The target is a RapA2 cadherin-like domain-containing protein from Pseudomonadota.

Target sequence: MTVTITGTNDVPVIGGVASGAVTEDASAPNLSTGGALTIADVDAGQSSFAAQASTGGSNGYGSFTLAADGSWSYTADNSQAAIQQLATGQTISDSFTAVSSDGTASQVVTVTITQVKRSVTASRQCRPTERPARW

Starting nanobody, numbered sequentially along the chain: ELQLVESGGGLVQAGGSLTVSCAASGDTSNIRRMGWSRQAPGKERELVAEILKSGSTLYADTVKGRFTISRDNAKNTLYLQMNSLKPEDTAMYYCAAATARPNYPPEEHWGQGTQVTVSG

Structure prediction before any mutation:
Amino acid sequence: MTVTITGTNDVPVIGGVASGAVTEDASAPNLSTGGALTIADVDAGQSSFAAQASTGGSNGYGSFTLAADGSWSYTADNSQAAIQQLATGQTISDSFTAVSSDGTASQVVTVTITQVKRSVTASRQCRPTERPARW
Amino acid sequence: ELQLVESGGGLVQAGGSLTVSCAASGDTSNIRRMGWSRQAPGKERELVAEILKSGSTLYADTVKGRFTISRDNAKNTLYLQMNSLKPEDTAMYYCAAATARPNYPPEEHWGQGTQVTVSG
């Protein structure tokens, strides 16, 4: 007589930094941030992410990268009107979904972009020339 | 493959109202947000309004309370209702869409524009 136990929940556990924030900086051509996710699996065969070389954010402001080791980055073109025209304290966001290499676990990573009040040249807003019309 | 076509521009007196429309066709499945931008002669293109897939909206301060963005998902059509128009609202109005899909960078798509002229 054999007793077999099946149907365990051996889904990898994802942790680490699943959020990021960027404050608008009018002098920078790109806004960027990043972090690292972690992944743990009780079974030795599952401990990485499906890499994503470039994934557009959920709202289309920027793009994410994800390495198999959980390192992620986010970059958005700072010349976008939606970013440059944010009111003080107003935010917009983007997100993507990290997925374990076996497809069984996932984690949404969210980045917020925030305008802060200032009186410096950062308010020069619409820099007309280096970036053609952007949205 | 995604195409955006604006319509509804024209000449209107100050204080008047006008609605411009943008029909989206082709590959619309990856659209994440849509919006309106405008460009007056000799000026930089500026954001007027945008609407996210969720329905959340954002407006430029210069148009808040006067303009309303909306979307009819059944018709894949974006609208901008413009009320209390001023001469400084005179511009070419462009429809835009941002798309995003896995393993590709985000993309912008633009229409050809529709002219709005506010006299008086």

All structures and binding effects described here are computed, not measured.

Bearing the R101T substitution, the nanobody is predicted to bind far less strongly than the starting design, which serves as the first incumbent. R101, in CDR3, only grazes target T55 and G56, yet with threonine there the binder cannot be placed reliably. Such light contacts do not explain so large a loss.

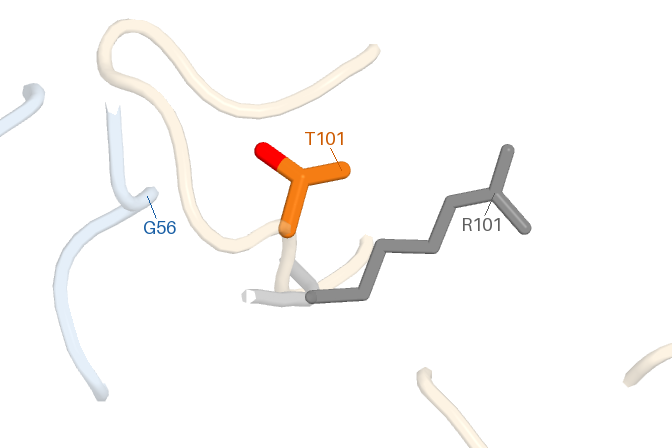
R101T near target G56, with the old side chain in gray, the new one in orange and target residues in blue. The close-ups each come from a single predicted structure, whose polar contacts are dashed; only those that persist from model to model count as bonds in the text.

The bottom line on Y104G is much poorer predicted binding. This CDR3 tyrosine pairs its backbone with those of target S54 and G56, while the variant has no dependable pose. Glycine could make the same hydrogen bonds, so its flexibility may be the problem: a looser loop costs more to fix in place.

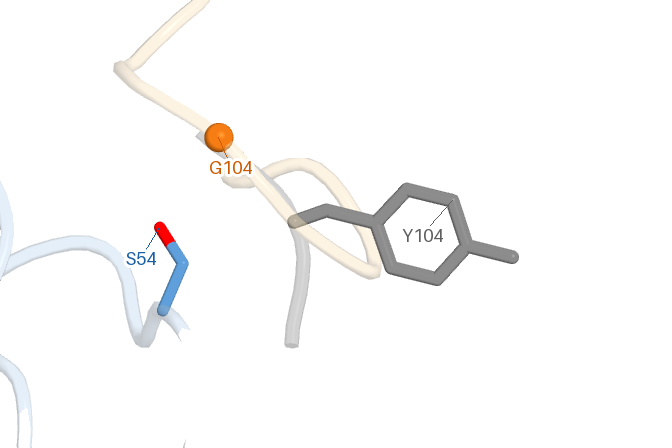
Y104G beside target S54.

For A96K, the computed outcome against the incumbent is a loss. A96, at the base of CDR3, rests against target W135, and the lysine variant yields no trustworthy complex. A long, charged side chain probably fits poorly where a methyl group meets the indole ring.

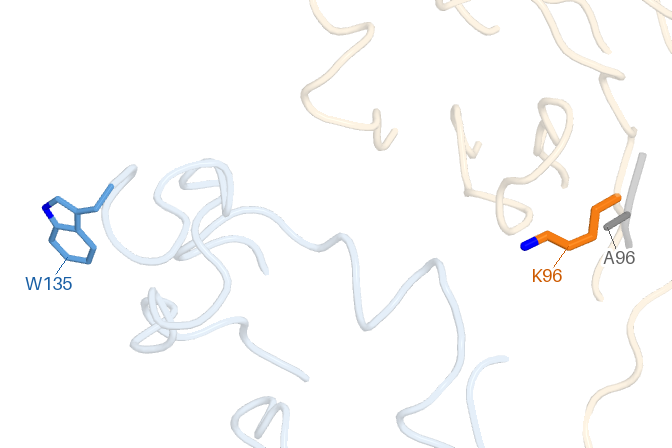
A96K beside target W135.

Following R33M/E50Y, predicted affinity falls steeply. In CDR1, R33 hydrogen-bonds to target Q80 and the backbone of N59 and G60, and lies against Y61 and W135. In CDR2, E50 hydrogen-bonds to target Y61 and also touches W135. The variant's placement is uncertain. Methionine cannot reproduce arginine's polar network, a plausible cause, although the bulky tyrosine may share the blame.

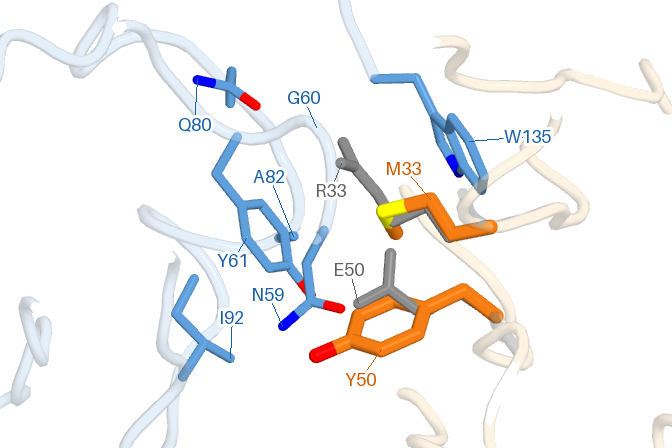
R33M/E50Y among target N59, G60, Y61, Q80 and W135.

With A98V/Y104S/E108Q, all in CDR3, the binder is expected to bind about as strongly as before, so the incumbent stays. V98 keeps the contact with target W135 and also reaches G60. Q108 still touches target W135 but loses the hydrogen bond to its backbone. S104 preserves the backbone pairing with target S54 and G56, suggesting that this pairing needs no aromatic ring. Small gains and losses could be cancelling here.

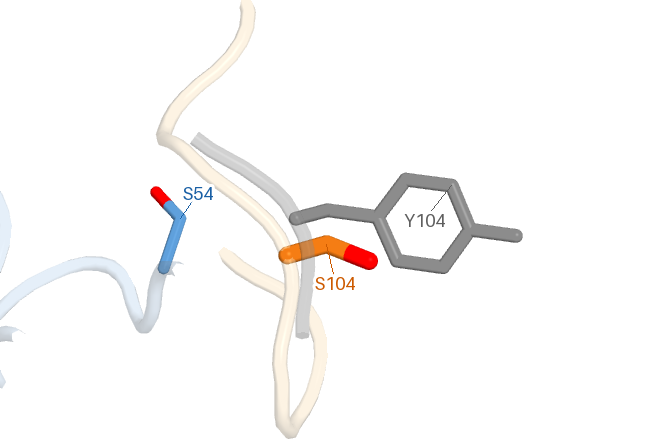
Y104S beside target S54.

The verdict on E50L/A97I/P106H is poorer predicted binding, with no settled pose. Leucine cannot make the hydrogen bond from E50 to target Y61. In CDR3, A97 only brushes target W135, whereas P106 nestles against target G60, G62 and S63. That glycine-rich surface may suit a compact proline better than histidine, but the three effects cannot be separated.

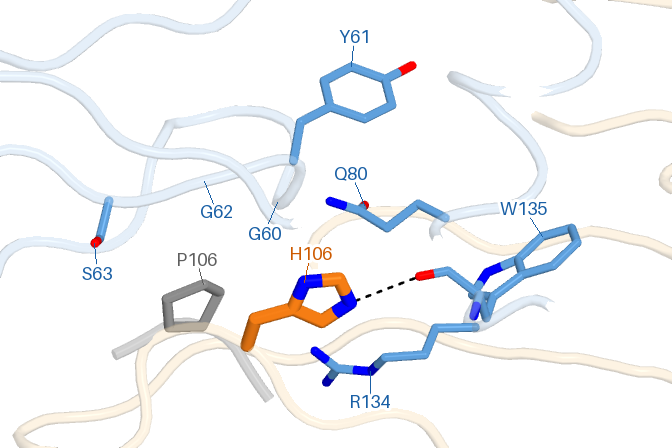
P106H near target G60, Y61, G62 and S63.

Compared with the incumbent, the modelled outcome for R33S/N103R/Y104R is a large loss. Serine is too short to span the hydrogen bonds of R33. The new arginines replace CDR3 residues that both pair with the backbone of target S54, and they add positive charge against a target that is acidic overall. Either change could hurt, and there is no reliable structure to decide between them.

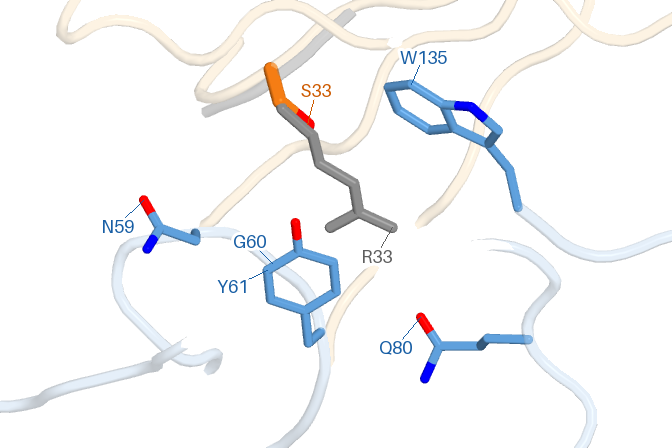
R33S among target N59, G60, Y61, Q80 and W135.

Following G35S/A97Y/P102I, predicted affinity increases, and this variant becomes the incumbent. In CDR3, P102 hardly reaches target S54 and T55, whereas I102 packs against target Q52 and T55. Its neighbour N103 gains hydrogen bonds to target A53 and T55, although R33 loses its bond to target Q80. S35 in CDR1 and Y97 make no lasting target contact, where their predecessors skim W135. The contacts point to isoleucine helping the loop lie along the target, but its contribution is not isolated.

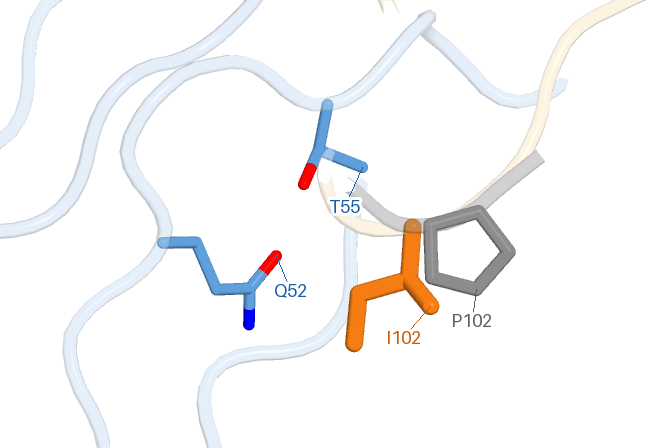
P102I beside target Q52 and T55.

Carrying I102G/Y104T/P106Y, the binder is predicted to bind much less strongly than the new incumbent and has no convincing pose. Glycine removes the side chain that meets target Q52 and T55. Threonine adds branching next to the backbone that pairs with target S54 and G56, and tyrosine puts a large ring where proline fits against target G56, G60, G62 and S63. Together they probably disturb the shape of CDR3.

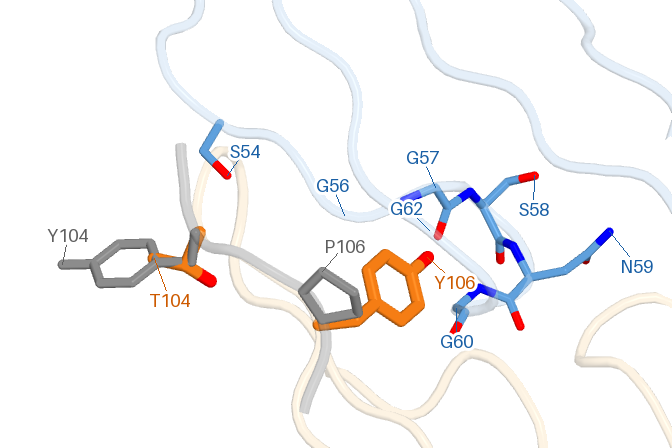
P106Y and Y104T along the target loop from S54 to G62.

For R32N/N103L, the bottom line is far weaker computed binding. R32, in CDR1, leans on target S58 and N59. N103 bonds through its backbone to target S54 and T55, and through its side chain to the backbone of A53. Leucine is similar in size but lacks the amide for that last bond. This may contribute, although the variant cannot be positioned with confidence and R32N could also matter.

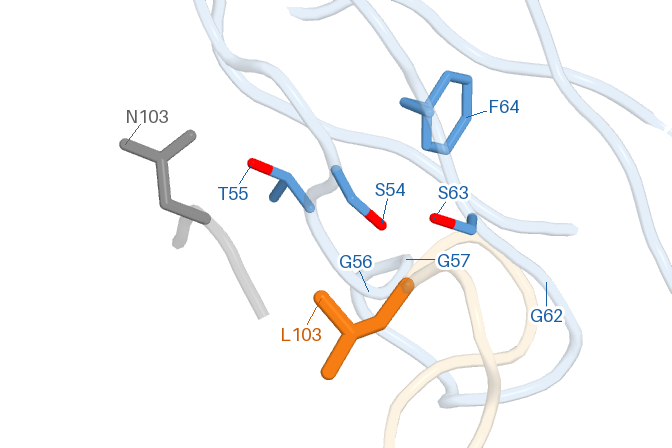
N103L near target S54, T55 and G56.

The predicted outcome for R32G/Y104E is a gain over the incumbent, and both substitutions are carried forward. G32 retains only a faint touch on target S58 and N59, while the adjacent R33 gains packing and a backbone hydrogen bond with N59. E104 keeps the pairing with target S54 and G56. Elsewhere, P106 loses contact with target G62 and S63, and framework L47 trades a hydrogen bond to target Q85 for packing. Glycine may let CDR1 settle closer, and a more negative binder is evidently tolerated, but neither substitution can be credited alone.

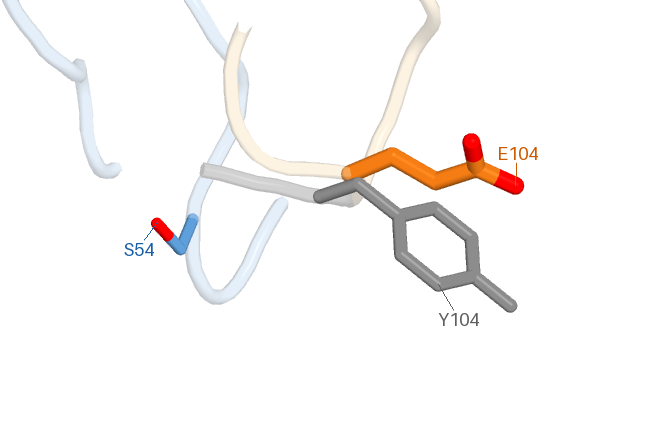
Y104E beside target S54.

After K53M/P106N, modelled affinity decreases relative to the incumbent. Position 53, in CDR2, only grazes target N59 with either side chain. N106 keeps proline's contacts with target G56 and G60 and adds a hydrogen bond to the G57 backbone, while L47 loses its packing on target Q85. An extra hydrogen bond need not help, since burying an amide and giving up proline's rigidity may cost more than it returns.

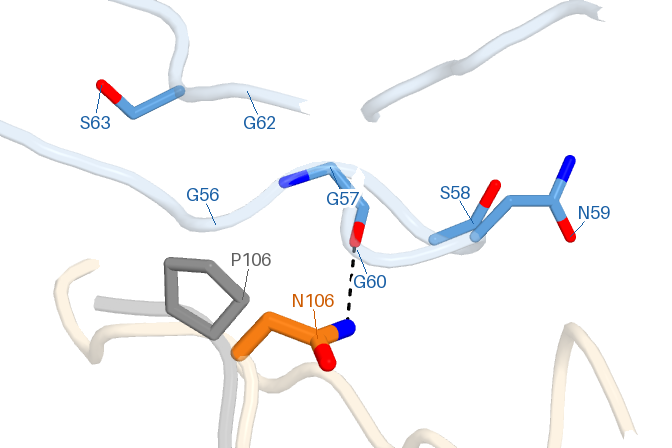
P106N near target G56, G57 and G60.

Bearing G32N/L58Q/I102P, the binder is expected to bind far more weakly, and its position on the target is unresolved. Asparagine adds bulk where G32 skims target S58 and N59. Glutamine puts a polar group where L58, in CDR2, meets the nonpolar target residues A82 and L86. Restoring proline removes the isoleucine that lies against target Q52. Any of these could contribute.

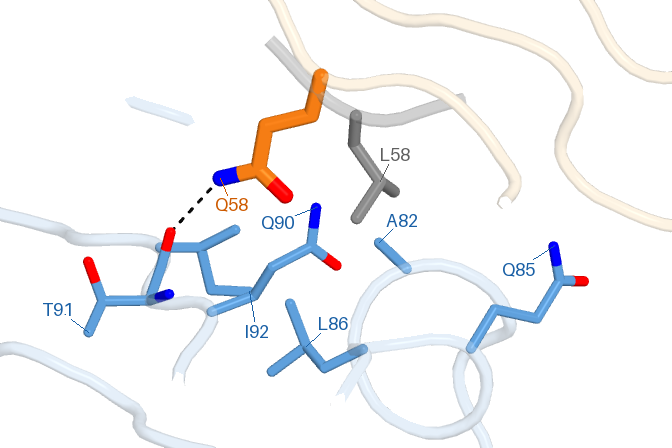
L58Q near target A82, Q85, L86 and I92.

The verdict on L52I/I102F/N103S is much poorer predicted binding. In CDR2, I52 keeps contact with target N59 and Y61 but loses I92. F102 meets target Q52 as isoleucine does. S103 makes backbone bonds to target S54 and T55, but lacks asparagine's packing on Q52 and its side-chain bond to A53. R33 also loses its backbone bond to target N59, and L58 its contact with target L86. The shorter side chain at 103 is a reasonable suspect among several.

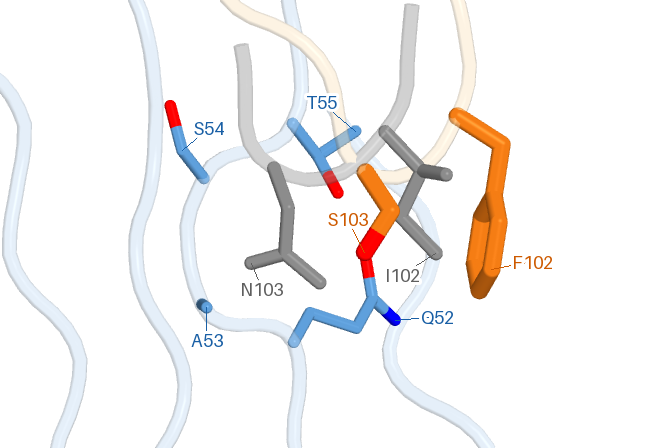
N103S and I102F beside target Q52, A53, S54 and T55.

Against the incumbent, the computed outcome for S35G is a gain, and this return to the starting residue is kept. Serine makes no stable target contact and glycine only brushes target W135, so the benefit seems indirect. Nearby R33 regains its hydrogen bond to target Q80, packs against W135 and pairs backbone to backbone with N59, although L47 and L52 each shed some packing. Removing the side chain may give R33 and the target tryptophan room to fit together. It also suggests that the earlier triple substitution gained through A97Y, P102I or both.

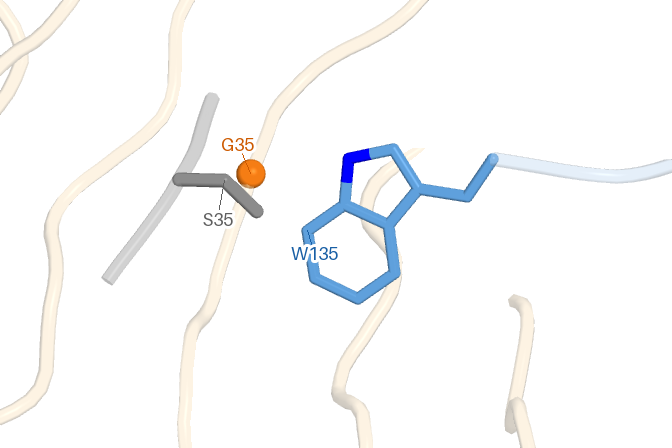
S35G beside target W135.

Following M34L/L58H/P105Q, predicted affinity drops, and the incumbent stays. Position 34, in CDR1, scarcely touches target W135 before or after. H58 packs against target I92, which leucine only brushes in the incumbent. In CDR3, Q105 hydrogen-bonds to target S54 and S63, where proline makes glancing contact. These added contacts do not explain the loss, though reduced loop rigidity might.

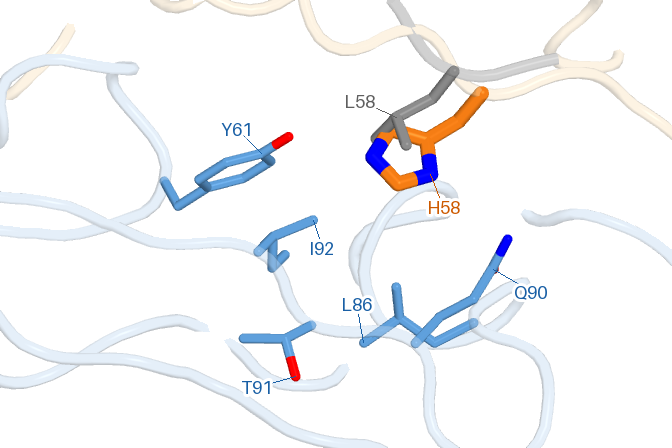
L58H near target Y61, Q90 and I92.

The best design carries R32G/A97Y/P102I/Y104E. It is predicted to bind far more strongly than the starting nanobody, with a confidently modelled interface.

Final sequence: ELQLVESGGGLVQAGGSLTVSCAASGDTSNIGRMGWSRQAPGKERELVAEILKSGSTLYADTVKGRFTISRDNAKNTLYLQMNSLKPEDTAMYYCAYATARINEPPEEHWGQGTQVTVSG

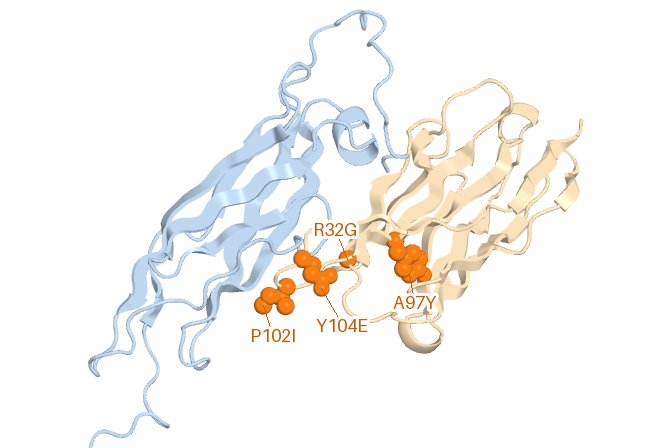
The whole complex, with the target in pale blue, the binder in pale orange and the side chains that differ from the start as orange spheres.

The predictions favor a binder whose CDR3 follows the backbone of the target loop from Q52 to G56. Binder positions 101, 103 and 104 supply backbone hydrogen bonds, the N103 amide adds a bond to target A53, and I102 offers a nonpolar side chain to target Q52. Arginine is preferred to threonine at 101, while 104 accommodates tyrosine, serine or glutamate but not glycine. On the target's neighbouring N59 to Y61 stretch, the favored binder uses the long, hydrogen-bonding R33, supported by acidic E50 and nonpolar L52, with glycines at 32 and 35.

Around target W135, the models favor small binder residues at 96 and 98, alongside framework L47 and W110, with E108 forming a salt bridge to target R134. They argue most directly against threonine at 101, glycine at 104, lysine at 96 and serine at 35. Replacing binder R33, E50, L58, N103, P105 or P106 also looks unfavorable, although that evidence comes only from combined substitutions.